Client: My target is Lon protease from Pseudomonadota, possibly a single domain: MNAERSERIEIPALPLRDVVVYPHMVIPLFVGREKSIRCLEAAMDQDKKVLMVAQKDATMDEPGVNDLFSVGTVASILQMLKLPDGTVKVLVEGIQRARITTLADNGEHFSAQAEYLASTSIDEQEQEVMIRTAVNQFDGYIKLNKKIRRKS
The starting design is an 88-residue minibinder: QRRRRRRIRKLIVKIFEIFFEAEEEEKEPGEDVRAAFAKLGASPTDIKDAARELLEGVKIAEKSQPKEHRPSFADERRFLRRLLRILQ

This is the structural model for those sequences.
């Protein structure tokens, strides 16, 4: 079926606390939140594609639609392994950056309408710098939030 | 080139699965590694490249995580380093 807007997609969206996945990057993830596990299962039932998007606040256990960044990465689920304690180790490979145009919570998991961003030839060095910058940004943010206790 | 990328991707997935099997049995992965190489039928160079790529992903995943929510990737790192030593 050839849609007239082949660059647009509808895809399960997975919030990540503190890791940013970039195209061509193979990375293992450890997923414990039930909503996130359902997201991965929905993707496995379709085309094994999931939109990975970072949370603005990595310490938030139940992010809402406004708590996610607006650009993420479409990734393929290469393998999904459920552990005895119910958590999941999943291996993903980043495919292409995408901008979220609509993010919805359907009660089971997030679902996004997104547009692929142009996959231009980017110097690998520039890409590596962007990854390191994002990681350092999240690391600094997380250290600040360590002083805030949720339960007390 | 594209053929090699597909071979490397498949090897990365298999190495990931072999680790999971070894972890479930709570055994050192040394014996299973040799058997897995025989089953893979891939060149030692390709297996080495796949292991290095997965190890790099593990390192990135660990450094991206807050300590209080840190995933348990230490065993994966140890397994991959041992695999790379055996392949030298």
């Amino acid at each position: 079926m050839n849609a007239e807007r082949s660059e647009r997609i509808e895809i399960p969206a997975l919030p990540l606390r503190d890791v940013v996945v970039y195209p061509h990057m193979v990375i293992p993830l450890f997923v414990g939140r039930e909503k996130s596990i359902r997201c991965l299962e929905a993707a496995m039932d379709q085309d094994k594609k999931v939109l990975m998007v970072a949370q603005k606040d990595a310490t938030m256990d139940e992010p809402g639609v406004n708590d996610l960044f607006s650009v993420g990465t479409v990734a393929s689920i290469l393998q999904m392994l459920k552990l005895p304690d119910g958590t999941v180790k999943v291996l993903v490979e980043g495919i292409q950056r995408a901008r979220i145009t609509t993010l919805a919570d359907n009660g089971e998991h997030f679902s996004a309408q997104a547009e692929y961003l142009a996959s231009t030839s980017i110097d690998e060095q520039e890409q590596e710098v962007m990854i390191r910058t994002a990681v350092n940004q999240f690391d600094g943010y997380i250290k600040l939030n360590k002083k805030i206790r949720r339960k007390s | 080139q594209r053929r090699r990328r597909r071979r490397i991707r498949k090897l990365i997935v298999k190495i990931f699965e072999i680790f999971f099997e070894a972890e479930e049995e709570e055994k050192e992965p040394g014996e299973d590694v040799r058997a897995a190489f025989a089953k893979l039928g891939a060149s030692p160079t390709d297996i080495k490249d796949a292991a290095r790529e997965l190890l790099e992903g593990v390192k990135i995943a660990e450094k991206s995580q807050p300590k209080e929510h840190r995933p348990s990737f230490a065993d994966e790192r140890r397994f991959l380093r041992r695999l790379l030593r055996i392949l030298q």
What is the site like?

Consultant: Every structure and outcome here is computed and remains unverified by experiment. The site centres on target strands bearing hydrophobic V26, I27, P28, F30, L78, L81 and L91, bordered by charged K89 and E93, a loop at R17 to V19, and a helix around Q137. The binder meets it with helices 1, 3 and 4.

Client: Is the S64A mutant a stronger or weaker binder than the starting design?

Consultant: Neither; it is predicted to be about on par. Alanine keeps serine's contact with target V19 and adds D18 as the pose shifts, so the hydroxyl seems dispensable. The start remains our baseline.

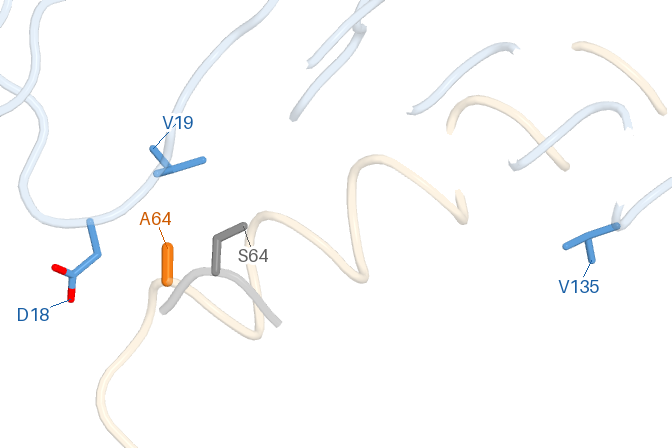
S64A near target D18, V19 and V135, with the old side chain gray, the new one orange and target residues blue. Here and below, any dashes link polar atoms that lie close in one sampled model; the text counts only contacts that most of the models share.

Client: Were the binder to carry F73Y, how would it fare?

Consultant: Likely better than the baseline. In helix 4, phenylalanine lies against target P28, L29 and F30. Tyrosine still touches F30 and, in a shifted pose, hydrogen-bonds to the backbone of P28 and F30. Its hydroxyl probably satisfies exposed backbone groups. F73Y joins the baseline.

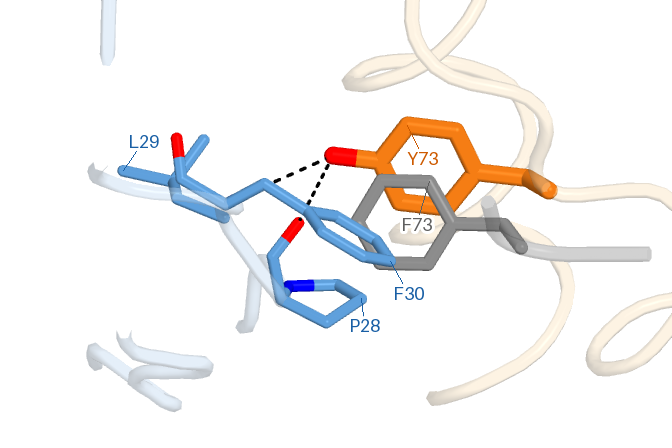
F73Y beside target P28, L29 and F30.

Client: True or false: with S72L, the binder no longer binds as well as the baseline.

Consultant: False; it is predicted to bind better. Serine has no stable contact, whereas leucine reaches target F30, plausibly burying more of its ring. Binder H69 also meets F30, while P71 leaves it. S72L is carried forward.

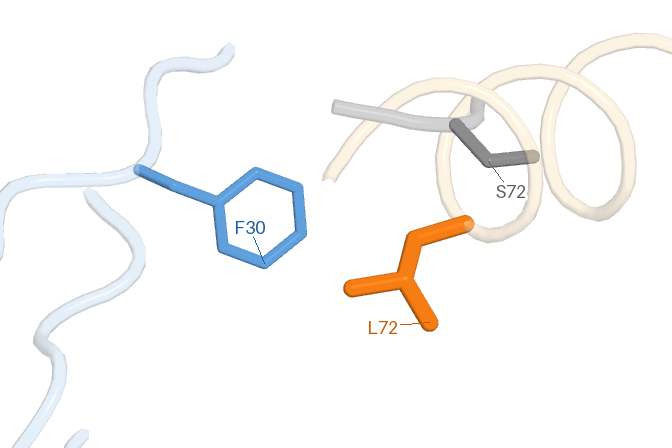
S72L beside target F30, with the old binder overlaid on the new pose.

Client: Does V13L with E53F enhance binding?

Consultant: No, predicted binding falls sharply. Leucine, like valine, touches target L78, and phenylalanine rests on V26, which glutamate only grazes. But binder R5 loses its salt bridge to target E93, and binder I60 leaves I27. Added bulk may disturb the fit, though neither substitution can be singled out.

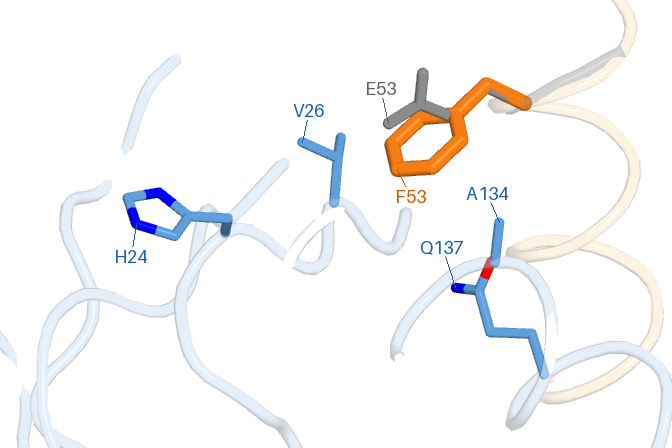
E53F near target H24, V26 and Q137, with the old binder overlaid on the new pose.

Client: If V13F and E62S were adopted, would they be worth keeping?

Consultant: No, expected binding declines steeply. In the baseline, V13 touches target L78 and E62 has no regular partner. The mutant cannot be placed reliably on the target, so contacts cannot show which substitution matters.

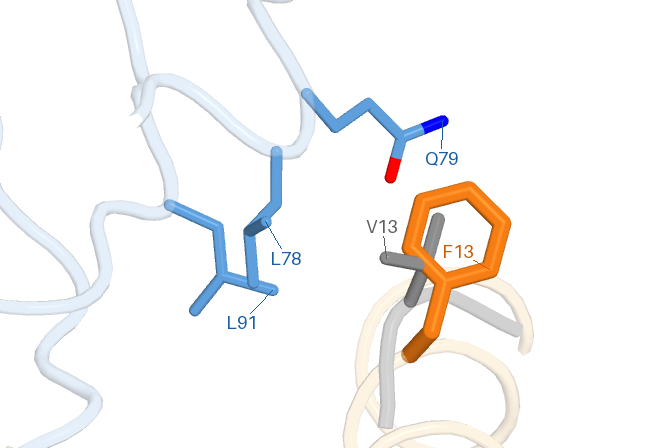
V13F near target L78, Q79 and L91.

Client: Where does L54I with S64G stand?

Consultant: Far behind the baseline in the predictions. L54 normally meets target P28, and S64 meets D18 and V19, but the mutant has no trustworthy pose. Both substitutions tend to weaken helices, so helix 3 may suffer.

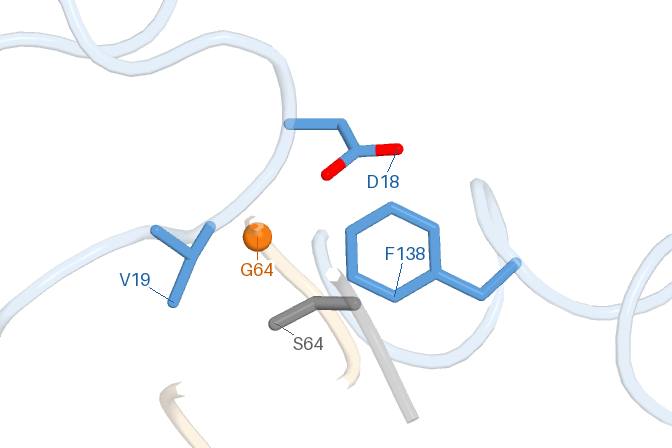
S64G near target D18, V19 and F138, with the mutant overlaid on the earlier pose.

Client: Is the E62L mutant stronger or weaker?

Consultant: Much weaker, as modelled. This helix 3 glutamate makes no lasting target contact, yet leucine leaves the pose uncertain. The contacts don't explain it.

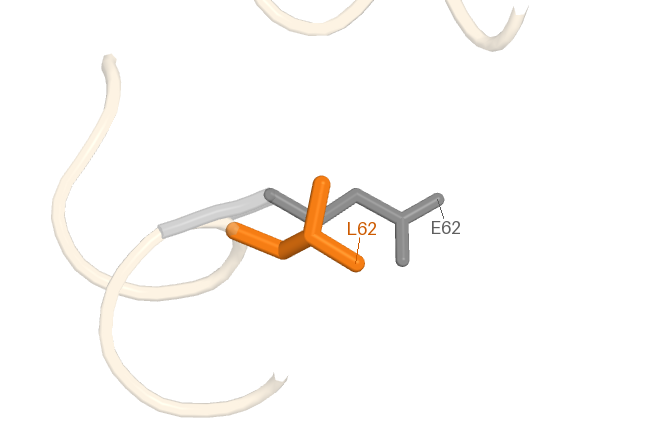
E62L overlaid on the earlier pose, with no target residue near enough to draw.

Client: How would the binder fare with E23M and E56R?

Consultant: Likely better. Neither glutamate holds a steady contact in the baseline. Methionine reaches from helix 1 to target F30 and L83, a natural setting for a flexible nonpolar chain, while arginine just brushes Q137. Binder I12 and F19 also gain target L91 and K89 respectively, and binder Q65 bonds to the R17 backbone. The credit is shared, and both enter the baseline.

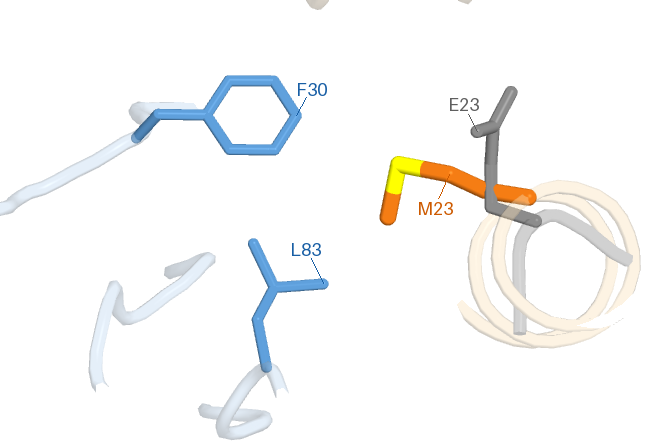
E23M near target F30 and L83, with the old binder overlaid on the new pose.

Client: True or false: with P66G, the binder no longer matches the baseline.

Consultant: True, it is predicted to bind far less well. This loop proline rests against target R17; glycine loses that contact, the pose shifts, and binder M23 leaves L83. Proline's rigidity may hold the loop in place.

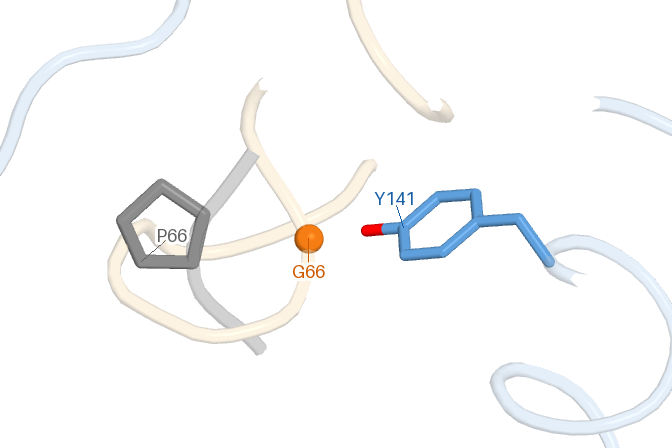
P66G near target Y141, with the old binder overlaid on the new pose.

Client: Does K63R enhance binding?

Consultant: No, predicted binding is essentially unaltered. Lysine skims target N136 and D139, while arginine leans on Y141. Either long, positive side chain seems acceptable, and K63 stays.

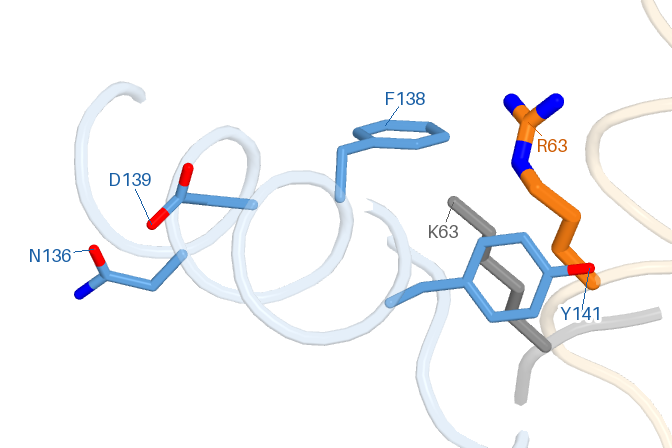
K63R near target N136, D139 and Y141.

Client: Would K63A with S64A be worth keeping?

Consultant: No, modelled binding declines. A64 adds target V19 to serine's D18 contact, but A63 loses lysine's light touch on N136 and D139, and binder Q65 loses its bond to R17. S64A alone is neutral on the starting design, which points tentatively to K63A.

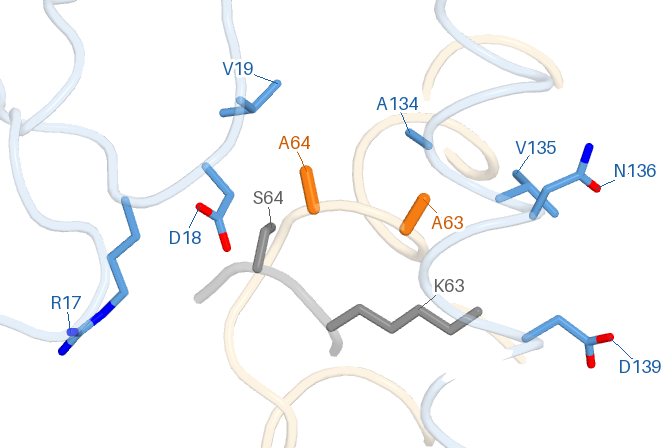
K63A and S64A near target D18, V19, N136 and D139.

Client: Where does I60E stand?

Consultant: Behind the baseline, by prediction. Isoleucine in helix 3 nestles against target M25, I27 and Q137. Glutamate keeps the first two, but a charge probably sits poorly on such nonpolar neighbours. Binder Q65 and H69 also lose their bonds to the target backbone.

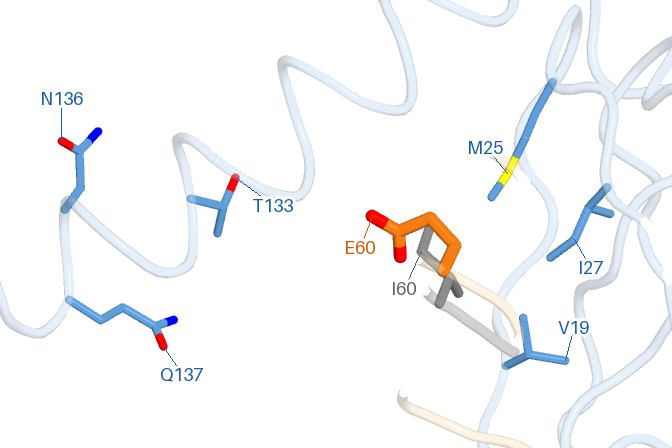
I60E near target M25, I27 and Q137.

Client: Is F16V stronger or weaker?

Consultant: Far weaker in the model. From helix 1, the ring spans target P28, Q79, L81, K89, V90 and L91. Valine reaches only Q79, presumably leaving a largely hydrophobic hollow unfilled.

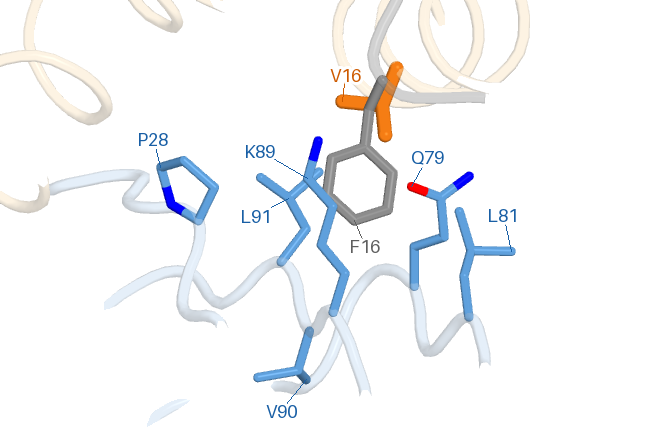
F16V among target P28, Q79, L81, K89, V90 and L91.

Client: How would the binder fare with I60Y?

Consultant: Likely worse. Tyrosine keeps target M25 and I27, trades Q137 for V135 and hydrogen-bonds to the V20 backbone. However, the pose shifts, and binder I12, F16 and F19 each lose a contact. The ring may be too large to fit without unseating helix 1.

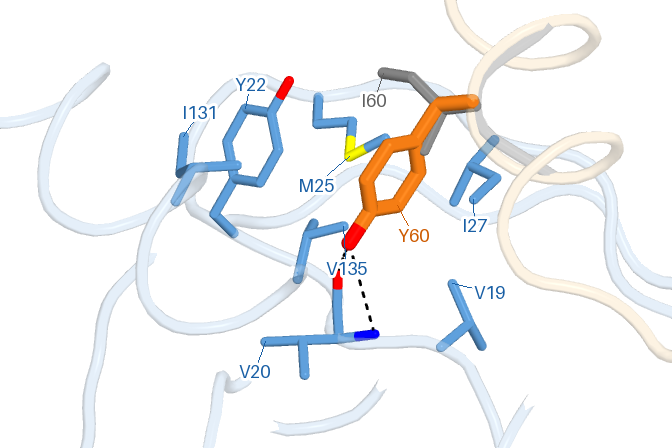
I60Y near target V20, M25, I27 and V135, with the old binder overlaid on the new pose.

Client: True or false: with R9N, the binder no longer binds as well.

Consultant: False; it is expected to bind about as well. Arginine touches target L78 and forms a salt bridge with E93. Asparagine hydrogen-bonds to E93 instead, which apparently suffices. R9 stays.

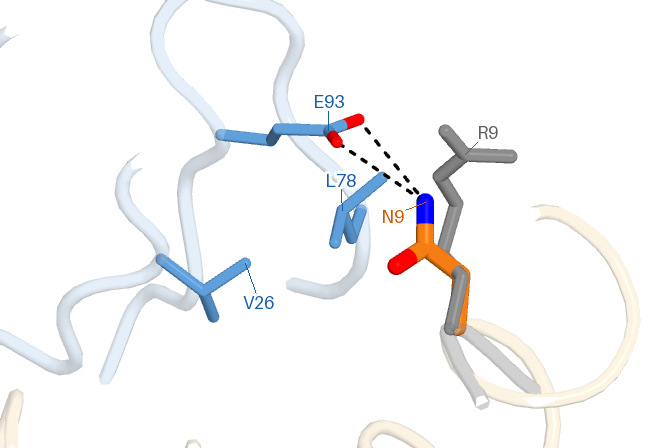
R9N near target V26, L78 and E93.

Client: Does Q65S with L72A enhance binding?

Consultant: No, it reduces predicted binding. Q65 bonds to the backbone of target R17 and touches L29, while L72 covers F30. Neither shorter replacement holds a contact. Both losses could matter, and this mutant cannot separate them.

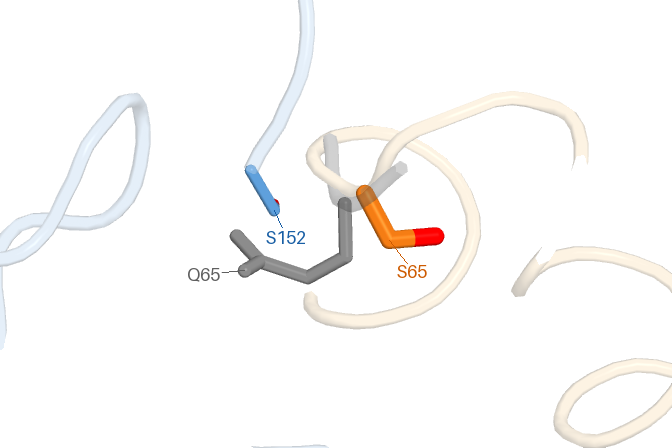
Q65S near target S152, with the old binder overlaid on the new pose.

Client: Would F16K with E53M be worth adopting?

Consultant: No, computed binding drops heavily. Of the ring's contacts, lysine keeps only target L91, and it brings a positive charge close to target K89. Methionine loosens glutamate's contact with V26, and the pose shifts. Repulsion and lost packing at position 16 are plausible causes, though E53M may contribute.

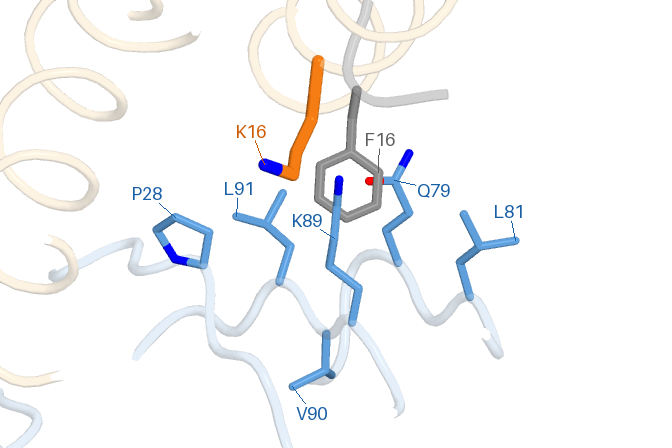
F16K among target P28, L81, K89 and L91.

Client: Where does A61G stand?

Consultant: Predicted to trail the baseline. Alanine's methyl sits on target I27, which glycine scarcely reaches, and several helix 1 contacts disappear. Lost packing or a floppier helix 3 could be responsible.

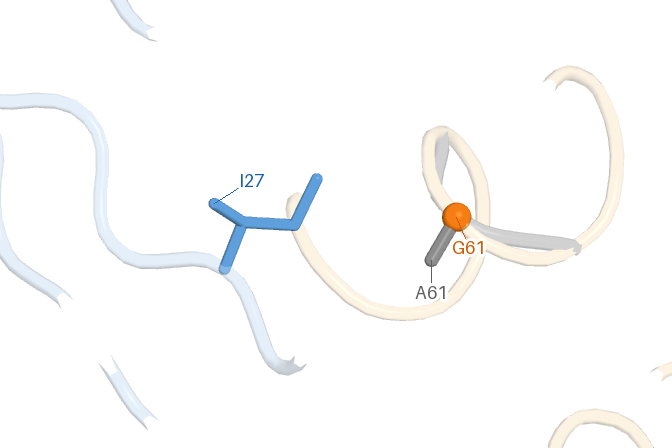
A61G beside target I27, with the old binder overlaid on the new pose.

Client: Is I60V stronger or weaker?

Consultant: Neither; it is modelled as about level. Valine keeps target M25, I27 and Q137 and adds V19 and N136. Unlike glutamate or tyrosine, it is compact and nonpolar, which seems to suit this spot. I60 stays.

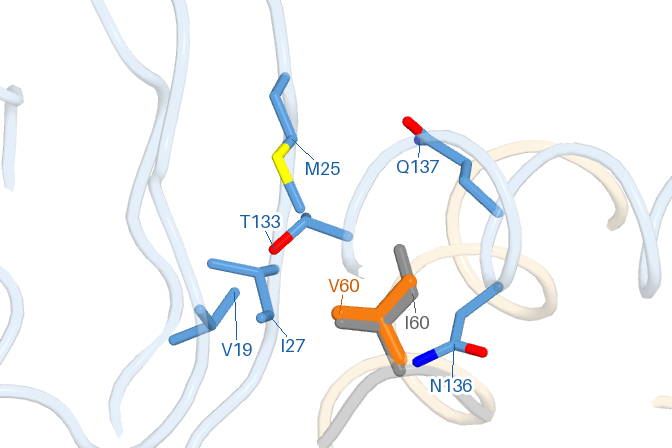
I60V near target V19, M25, I27, N136 and Q137.

Client: Which design is best overall, and what does this target want?

Consultant: The best carries F73Y, S72L, E23M and E56R, and is predicted to bind far better than the start, with a confidently modelled interface: QRRRRRRIRKLIVKIFEIFFEAMEEEKEPGEDVRAAFAKLGASPTDIKDAARELLRGVKIAEKSQPKEHRPLYADERRFLRRLLRILQ

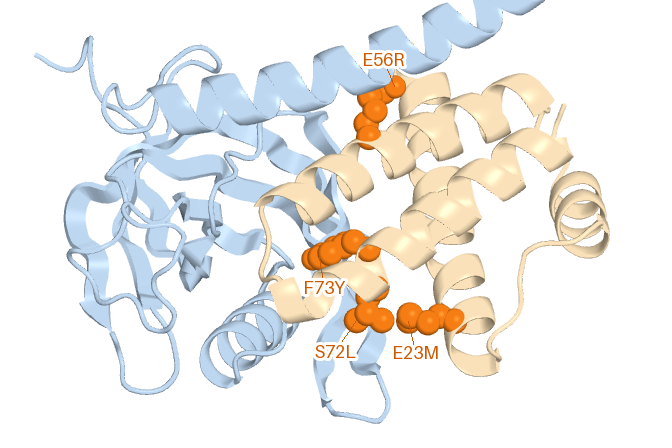
The final complex, with the target pale blue, the binder pale orange and side chains that differ from the start as orange spheres.

Consultant: The predictions favor a large hydrophobic ring at binder position 16, filling the patch around target L81 and L91. They favor surrounding target F30 with leucine at 72, probably methionine at 23, and tyrosine at 73, which also bonds to the backbone. Against target I27, they prefer isoleucine or valine at 60 and alanine at 61. Proline at 66 appears to support the loop beside target R17.

The edges are more tolerant in the models: arginine or asparagine at 9, lysine or arginine at 63, and serine or alanine at 64. The predictions argue against shrinking F16, a negative charge or bulky ring at 60, and glycine at 61 or 66. They also favor keeping E62, even though it has no steady contact with the target.